# Fitting an antibody to a tail assembly protein

This site on a tail assembly protein poses a mixed chemical problem: its helices display positively charged arginines beside aromatic and aliphatic side chains. An antibody Fv has to cover nonpolar surface while compensating any charge it takes out of water.

Target sequence: MTDNNQLIVIQQDMRALHYCSRGVREWFRLHELDYGKFLQEGIPAETLLATGDAMAQAVVEVARGRIK

Starting antibody: VH: QVQLLESGGKLVKPGGSLRLSCAASGFTSSDDDMIWIRQAPGKGLEWISYIDPIGSLKIYADSLMGRFTISRDNAKNSLYLQMNSLRTEDTAVYYCARVNPTVEKEGRVIDYLDHWGQGTLVTVSS VL: DIVMTQSPLSLPVTPGEPASISCRSSQSVPELFGFTFLEWYLQKPGQSPQLLIYLVSNRASGVPDRFSGSGSGTDFTLKISRVEAEDAGVYYCMQIRQDKYTFGGGTKVEIK

Predicted structure:
């Protein structure tokens, strides 16, 4: 079932790309994103995409595949 | 002000089990990645395990072959290592450590110095 | 698996002289989001290890400016411009790869 309201990226999506947690945490800090909230409830894909970062696009694509 | 204090190390026979504790003070540990590292007498440092701030991700050194389990209790600011099927080669000082690139007041990333505990000695011997 | 090889294993140094410690990784140390997680630690006799350098070249708080780190890819170096007696101990490099931590074998610096 596909939820079209909002795609949420979770830690599992980062792990599928082999992103280490220390790197993801620092990246969140640089973009003023809340890492602790991300661990608890994930983060909207639109928020990650708004950074314009290619690595954010990659993880959003993983999340889209997970939901399919 | 940041302190980590390991406890629970003692003499244990091969095949036995032991649970180590790491008490944190001077910071709220629930925001931090935590790790266990050990050092056999006269030897170098060896990483053992990693746990994320909420305990949802746990990673272990392959050499442990599933014998150890990391956990945390954020209400108590504590980190644990459950060690099973102990072997003589597990004899070591065990350290807990905080892994947190903390933003300081000027925006720079600063790790707190001395993010390691003093260590607790586990001796596995007949 | 990743191997971190340090050289030399033992480094006797006259006070006031420079020292250089090499750390080589069997695979390129990962760069993630522009960060290379390569760190240096000092363990003084009878003490727990303490962080000296993070992200290849940044000194941790309280670390004197005589310590500097550099390198990229597989080759990293810690330099001490003028060794002091308090610098004695074992130096370890460490990398983080997919949340796995790998230490080098250590370099023992002795003051002569």
């Amino acid at each position: 079932m596909t939820d079209n309201n909002q795609l949420i990226v979770i830690q599992q999506d980062m792990r599928a790309l082999h992103y280490c947690s220390r790197g993801v945490r620092e990246w969140f800090r640089l973009h003023e994103l809340d890492y602790g909230k991300f661990l608890q409830e994930g983060i909207p894909a639109e928020t990650l995409l708004a950074t314009g970062d290619a690595m954010a696009q990659a993880v959003v694509e993983v999340a889209r595949g997970r939901i399919k | 002000q940041v302190q980590l204090l390991e406890s629970g190390g003692k003499l244990v026979k091969p095949g036995g089990s032991l649970r180590l504790s790491c008490a944190a003070s001077g910071f709220t540990s629930s925001d931090d990645d935590m790790i266990w590292i050990r050092q056999a007498p006269g030897k170098g440092l060896e990483w053992i395990s990693y746990i994320d701030p909420i305990g949802s991700l746990k990673i272990y050194a392959d050499s442990l072959m599933g014998r150890f389990t990391i956990s945390r209790d954020n209400a108590k600011n504590s980190l644990y290592l459950q060690m099973n099927s102990l072997r003589t080669e597990d004899t070591a000082v065990y350290y807990c450590a905080r892994v947190n690139p903390t933003v300081e007041k000027e925006g720079r990333v600063i790790d707190y110095l001395d993010h390691w505990g003093q260590g607790t000695l586990v001796t596995v011997s007949s | 698996d990743i191997v971190m090889t340090q050289s030399p294993l033992s480094l006797p140094v006259t006070p006031g002289e420079p020292a250089s410690i090499s750390c080589r990784s069997s695979q390129s140390v990962p760069e993630l989001f522009g960060f290379t997680f390569l760190e240096w630690y000092l363990q003084k006799p009878g003490q727990s290890p303490q962080l000296l350098i993070y992200l290849v070249s940044n000194r941790a708080s309280g670390v004197p400016d005589r310590f500097s780190g550099s390198g990229s890819g597989t080759d990293f170096t810690l330099k001490i411009s003028r060794v002091e007696a308090e610098d004695a101990g074992v130096y370890y490099c460490m990398q983080i790869r997919q949340d796995k931590y790998t230490f080098g074998g250590g370099t023992k610096v002795e003051i002569k």

All structures and binding outcomes here are computed, and none comes from an experiment. Numbering runs sequentially along each chain, and each step modifies, and is compared with, the best design so far.

## The light-chain loops and CDR-H2

Q: What follows from light-chain Phe33Val and Phe35Lys?

A: The pair is predicted to be neutral. Light-chain Phe33 covers target Tyr19, Gly23, Val24, Trp27 and Met55, whereas valine reaches Trp27 and Leu30. Light-chain Phe35 rests against target Glu26 and Leu30, while lysine only grazes Glu26. The contacts do not explain why so much lost packing is tolerated. The starting design stays.

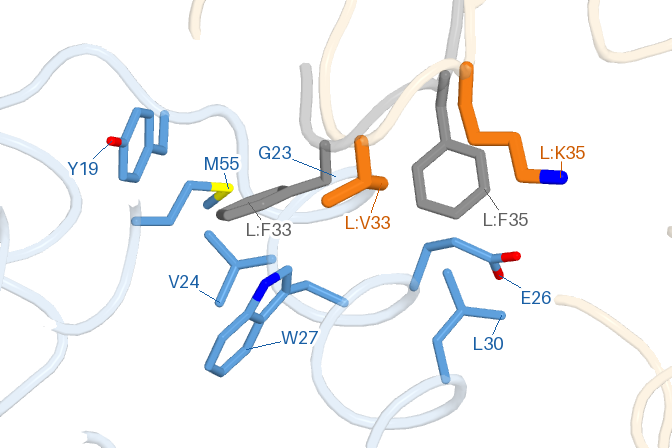
Light-chain Phe33Val and Phe35Lys near target Tyr19, Glu26 and Trp27, with old side chains gray, new ones orange and target residues blue. Each close-up shows one of several predicted models, with close polar atoms joined by dashes; the text counts only contacts that most of the models share.

Q: How do heavy-chain Ile59Leu and light-chain Ile96Tyr fare?

A: Their predicted effect is neutral, and neither is kept. Leucine, like the isoleucine it replaces, skims target Arg15. Tyrosine keeps the packing against target Arg22, hydrogen-bonds to its backbone and reaches Cys20. Losses elsewhere, at target Gln11, Cys20 and Gly23, may offset these gains.

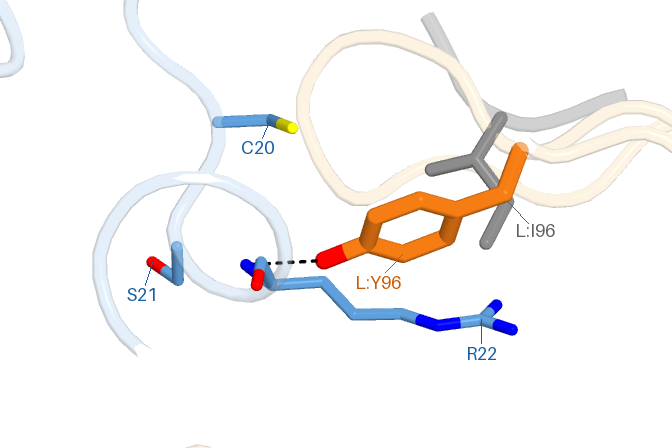
Light-chain Ile96Tyr beside target Cys20, Ser21 and Arg22.

Q: What about heavy-chain Tyr50Leu and Ile59Pro?

A: This step is also predicted to be neutral and is set aside. The tyrosine's hydrogen bond to target Ser21 disappears, as does the isoleucine's faint contact with Arg15. That bond may be dispensable, or balanced by new contacts elsewhere with target Arg15 and Trp27.

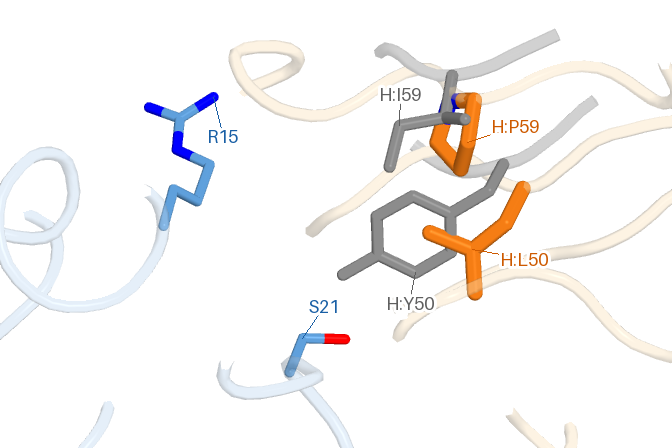
Heavy-chain Tyr50Leu and Ile59Pro near target Arg15 and Ser21.

## CDR-H3 and CDR-L3

Q: What do heavy-chain Val99Trp and light-chain Gln98Asp do?

A: They are predicted to be beneficial, and both carry forward. Tryptophan lies against target Arg22 as valine does, but offers a broad aromatic face suited to a cation. Aspartate trades glutamine's packing against target His18 for glancing contacts with Arg15, His18 and Cys20, placing negative charge near an arginine. Either substitution could be responsible.

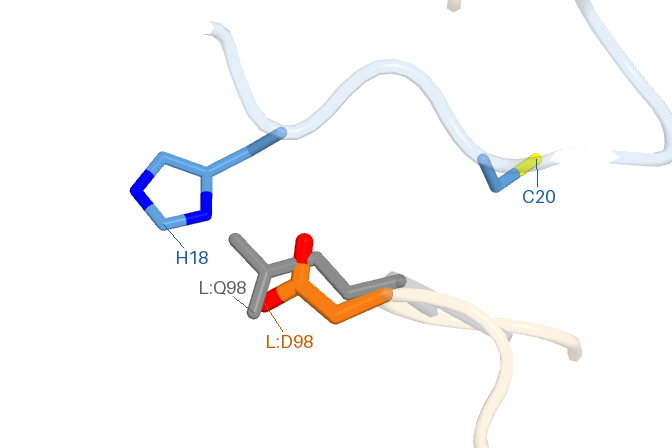
Light-chain Gln98Asp beside target His18 and Cys20.

Q: What is the effect of heavy-chain Ile110Val?

A: The prediction is neutral, so isoleucine stays. Neither side chain holds a lasting contact with the target, although heavy-chain Tyr50 gains a hydrogen bond to target Ser21.

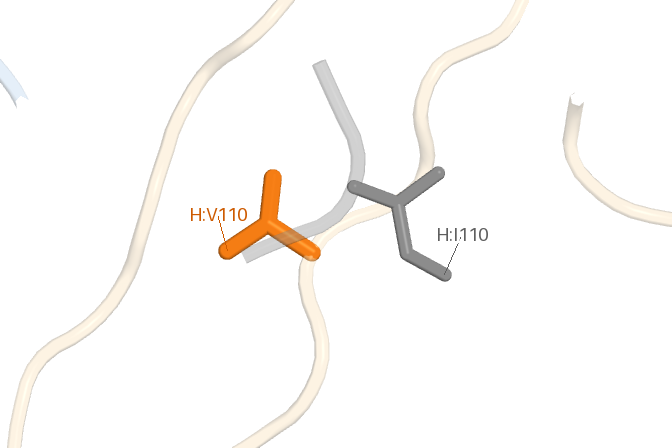
Heavy-chain Ile110Val, with the old binder overlaid on the new pose and no target residue near enough to draw.

## Around target Gln11 and Tyr19

Q: How does heavy-chain Asp52Asn fare with light-chain Glu31Asp and Leu32Asn?

A: The trio is predicted to be beneficial and joins the best design so far. Heavy-chain Asn52 preserves the hydrogen bond to target Gln11, and light-chain position 31 remains out of steady contact. Light-chain Asn32 keeps target Tyr19 but gives up Cys20 and Met55, while heavy-chain Tyr112 loses a hydrogen bond to target Arg22. These contacts leave the gain unexplained.

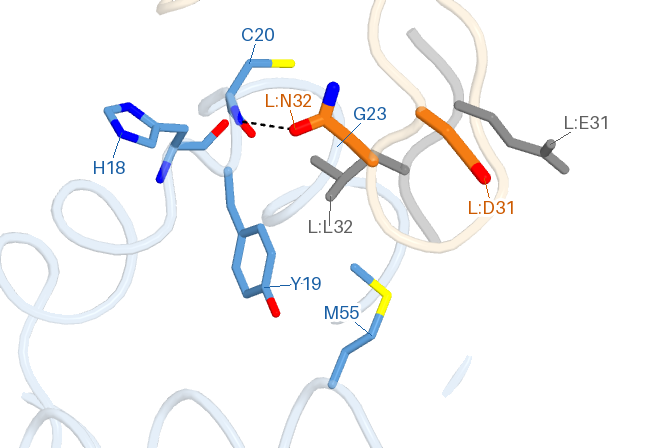
Light-chain Leu32Asn and Glu31Asp near target Tyr19, Cys20 and Met55.

Q: What comes of heavy-chain Ser56Asp with light-chain Asn32Gln and Phe33His?

A: They are predicted to be deleterious and are dropped. Aspartate hydrogen-bonds to target Gln11, and glutamine adds contacts with the target's His18 backbone and Met55. Histidine, however, loses phenylalanine's reach to target Val24 and Trp27. A polar ring may suit this greasy patch less well than the earlier valine, though its effect is not isolated.

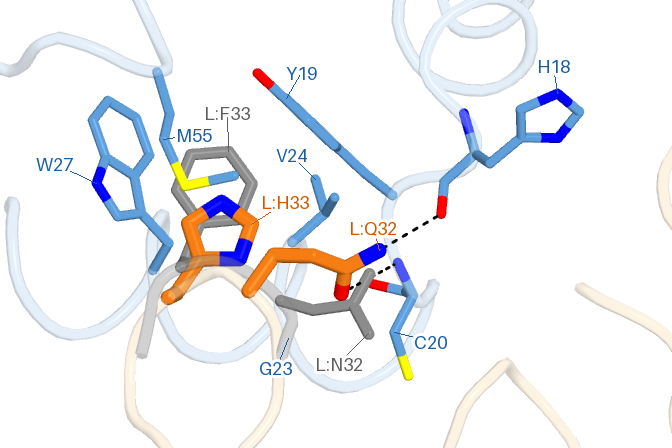
Light-chain Phe33His and Asn32Gln near target His18, Tyr19, Val24 and Trp27.

## Around target Arg15 and Ser21

Q: What follows from heavy-chain Ile54Leu and Leu57Ile with light-chain Asp98Val?

A: A deleterious effect is predicted, and none is kept. Heavy-chain Leu54 still meets target Leu39 and Gln40, and heavy-chain Ile57 touches target Gln11 as well as Arg15. Valine settles against target His18, while light-chain Asp99 loses target Cys20. Removing a negative charge near target Arg15 is one plausible cost.

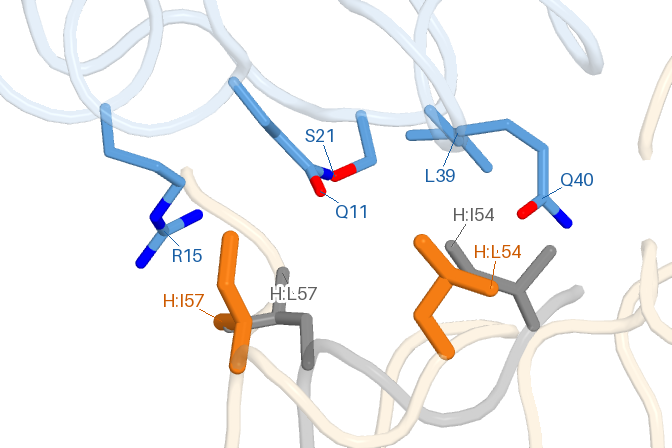
Heavy-chain Leu57Ile and Ile54Leu near target Gln11, Arg15, Leu39 and Gln40.

Q: How do light-chain Asn32Gln and Asp99His fare?

A: The pair is predicted to be strongly deleterious and is discarded. Beforehand, light-chain Asn32 touches target Tyr19, and light-chain Asp99 forms a salt bridge with target Arg15 and hydrogen bonds with the side chain and backbone of Ser21. The variant cannot be placed reliably. Losing the carboxylate is the likelier cause, since an earlier variant with the same glutamine still docks.

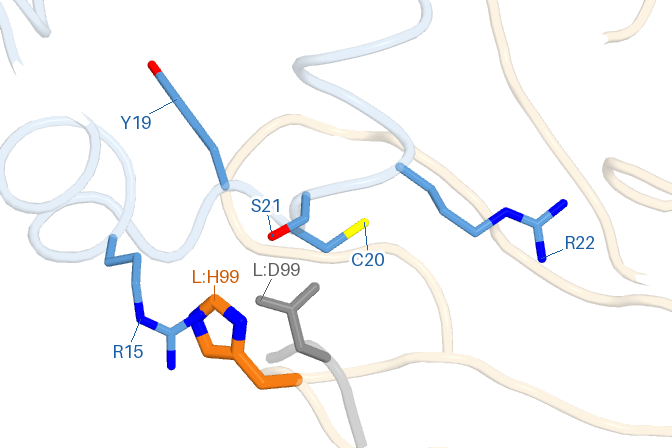
Light-chain Asp99His, overlaid on the earlier design's pose, near target Arg15 and Ser21.

Q: What about light-chain Asn32Asp and Asp99Tyr?

A: These too are predicted to be strongly deleterious and are rejected. No trustworthy pose emerges, so the new contacts are unknown. Tyrosine, like histidine, lacks the negative charge that pairs with target Arg15, which supports the same inference, although both steps also alter light-chain Asn32.

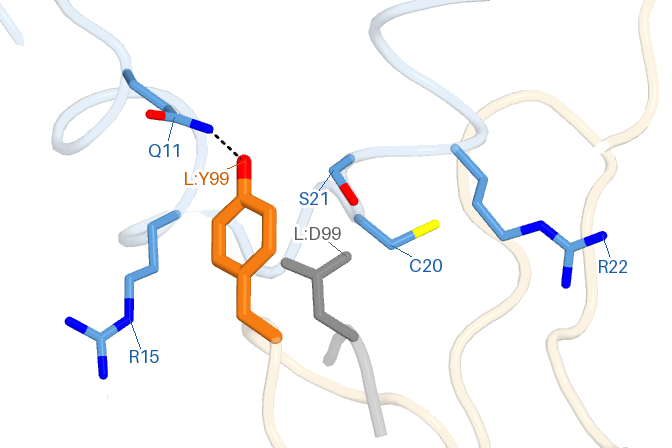
Light-chain Asp99Tyr near target Arg15, Cys20 and Ser21.

## The target's central helix and Leu39

Q: What do heavy-chain Trp99Ala and Asp111Ile do with light-chain Asp98Gln?

A: The prediction is strongly deleterious, and the best design so far stands. The model finds no dependable arrangement. Alanine cannot supply tryptophan's broad surface against target Arg22, and the other substitutions remove acids that have little direct contact but may complement this arginine-rich site. Their shares cannot be separated.

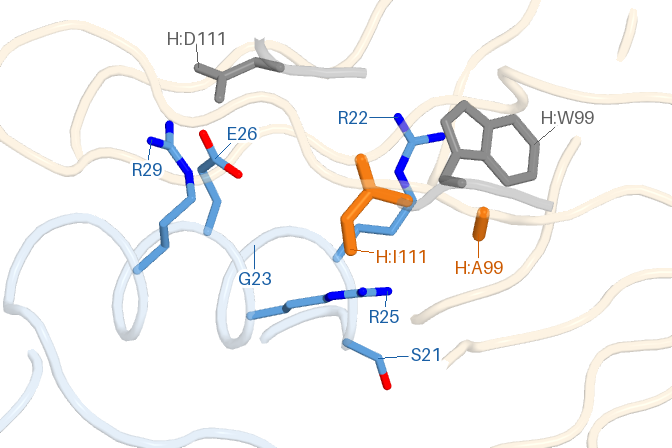
Heavy-chain Asp111Ile and Trp99Ala, overlaid on the earlier design's pose, near target Arg22, Arg25 and Arg29.

Q: What is the effect of heavy-chain Ile54Ser?

A: It is predicted to be deleterious, so isoleucine remains. Serine loses the packing against target Leu39 and Gln40, and heavy-chain Asp31 loses its backbone hydrogen bond to target Arg25, though light-chain Asn32 gains target Met55. A small polar side chain probably leaves the target's leucine poorly covered.

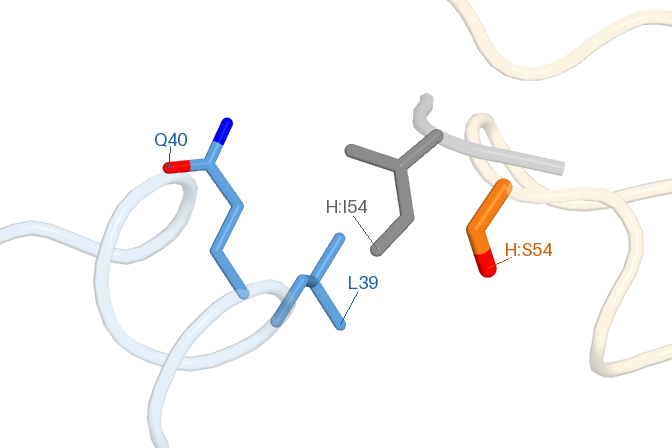
Heavy-chain Ile54Ser beside target Leu39 and Gln40.

Q: How do heavy-chain Asp33Gly and Leu57Val fare?

A: They are predicted to be strongly deleterious and are dropped. Glycine forfeits a salt bridge to target Arg25, although heavy-chain Asp32 picks one up. Valine keeps target Arg15 and adds Gln11. Reduced negative charge or a floppier loop could account for the result.

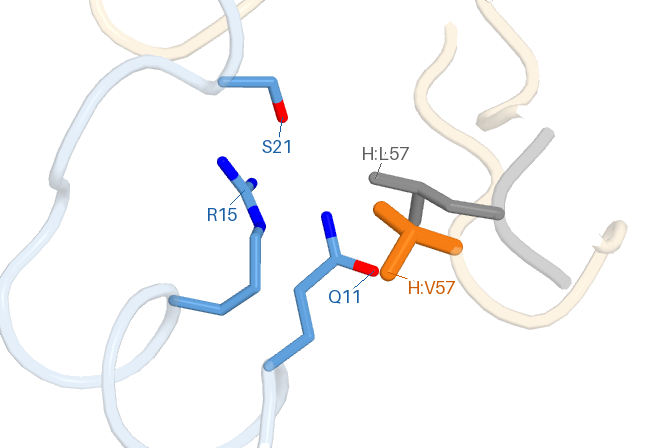
Heavy-chain Leu57Val near target Gln11, Arg15 and Ser21.

Q: What comes of heavy-chain Trp99Val and Val109Lys with light-chain Phe37Tyr?

A: A strongly deleterious effect is predicted, and none carries forward. The original tryptophan meets target Arg22, the valine Arg29, and the phenylalanine Arg22 and Gly23, but the variant has no reliable pose. Because the starting design docks with heavy-chain Val99, that reversal seems an incomplete explanation. Lysine may repel target Arg29, or the added hydroxyl may crowd Gly23.

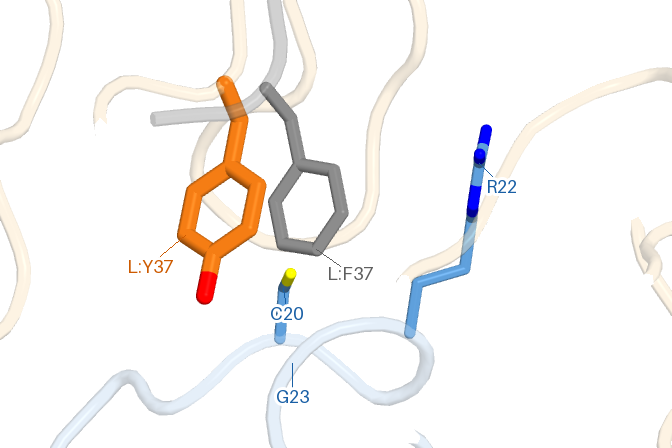
Light-chain Phe37Tyr, overlaid on the earlier design's pose, near target Cys20, Arg22 and Gly23.

Q: What about heavy-chain Asp31Asn and Asp111Arg?

A: This pair is predicted to be deleterious and is left behind. Asparagine retains the backbone hydrogen bond to target Arg25, heavy-chain position 111 has no stable contact either way, and heavy-chain Ile110 gains target Arg29. With no contact lost, the shift toward positive charge facing the target's arginines is a reasonable suspect.

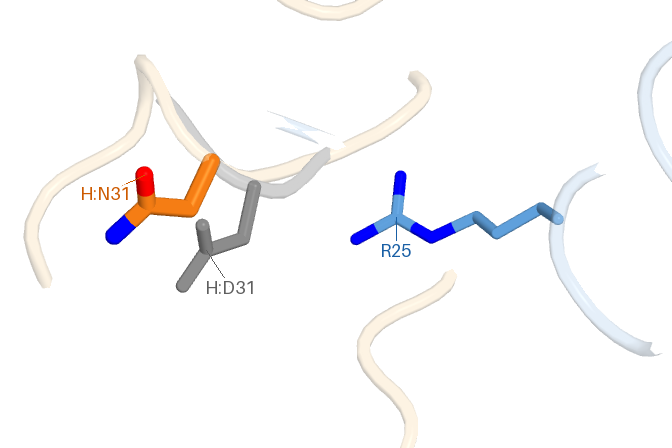
Heavy-chain Asp31Asn beside target Arg25.

## CDR-H3 and its neighbours

Q: What follows from heavy-chain Val109Trp and light-chain Phe35His?

A: The step is predicted to be deleterious and is not adopted. The pose shifts: where valine meets target Arg29, tryptophan instead covers Tyr19, Gly23, Val24 and Trp27 and makes a backbone hydrogen bond with Cys20. Histidine loses phenylalanine's contacts with target Gly23, Glu26 and Leu30. The large ring may compete for the patch light-chain Phe33 normally occupies.

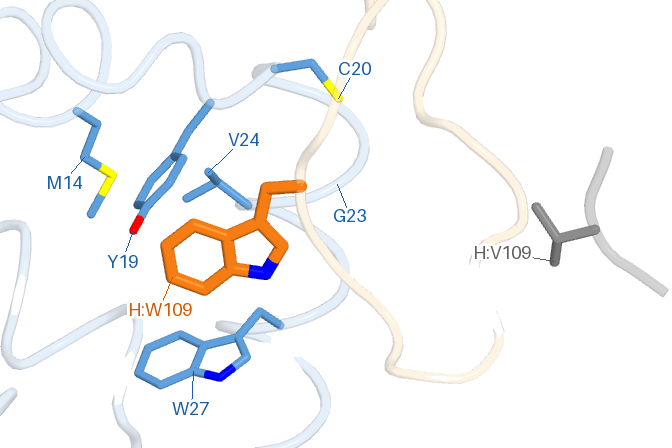
Heavy-chain Val109Trp, with the old binder overlaid on the new pose, near target Tyr19, Val24 and Trp27.

Q: What is the effect of heavy-chain Tyr112Ile?

A: It is predicted to be strongly beneficial and is kept. Tyrosine only brushes target Arg22 and Glu26, and isoleucine makes no persistent contact, so the effect appears indirect. Heavy-chain Asp32 gains salt bridges to target Arg22 and Arg25, and heavy-chain Ile110 meets target Glu26. The bridges from heavy-chain Asp33 to target Arg25 and from light-chain Glu39 to target Arg22 disappear. Removing the ring may let the loops settle better around these arginines.

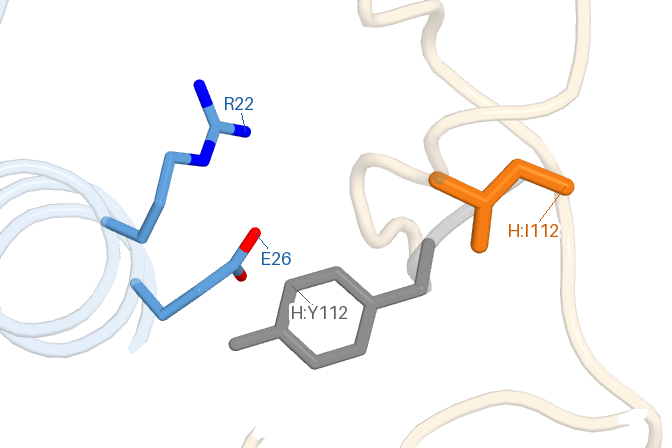
Heavy-chain Tyr112Ile near target Arg22 and Glu26.

## The whole interface

The best design overall carries heavy-chain Asp52Asn, Val99Trp and Tyr112Ile with light-chain Glu31Asp, Leu32Asn and Gln98Asp. Together they are predicted to be strongly beneficial relative to the start, and the interface is modelled with confidence.

Final antibody: VH: QVQLLESGGKLVKPGGSLRLSCAASGFTSSDDDMIWIRQAPGKGLEWISYINPIGSLKIYADSLMGRFTISRDNAKNSLYLQMNSLRTEDTAVYYCARWNPTVEKEGRVIDILDHWGQGTLVTVSS VL: DIVMTQSPLSLPVTPGEPASISCRSSQSVPDNFGFTFLEWYLQKPGQSPQLLIYLVSNRASGVPDRFSGSGSGTDFTLKISRVEAEDAGVYYCMQIRDDKYTFGGGTKVEIK

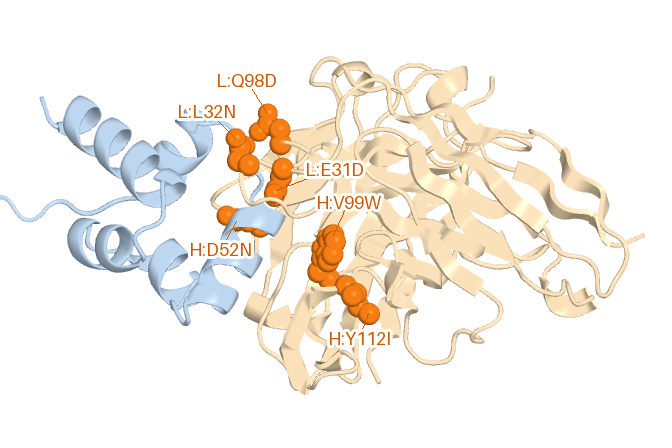
The final complex, with the target pale blue, the binder pale orange and side chains that differ from the start as orange spheres.

The predictions favor acids facing the target's arginines. In the final model, light-chain Asp98 and Asp99 pair with target Arg15, and the latter also holds target Ser21. Heavy-chain Asp32, Asp33 and Asp111 collectively engage target Arg22, Arg25 and Arg29, though the last acid also lies near the like charge of target Glu26.

Around these charges, the predictions favor nonpolar cover: heavy-chain Ile54 on target Leu39 and, less certainly, heavy-chain Trp99 and light-chain Phe37 on target Arg22, with a hydrophobic light-chain residue 33 against target Trp27. At heavy-chain position 112, they prefer isoleucine to tyrosine. They disfavor a small polar residue facing target Leu39 and, judging from combined substitutions, removing the interface aspartates, adding positive charge to CDR-H3 or placing a bulky ring at heavy-chain position 109.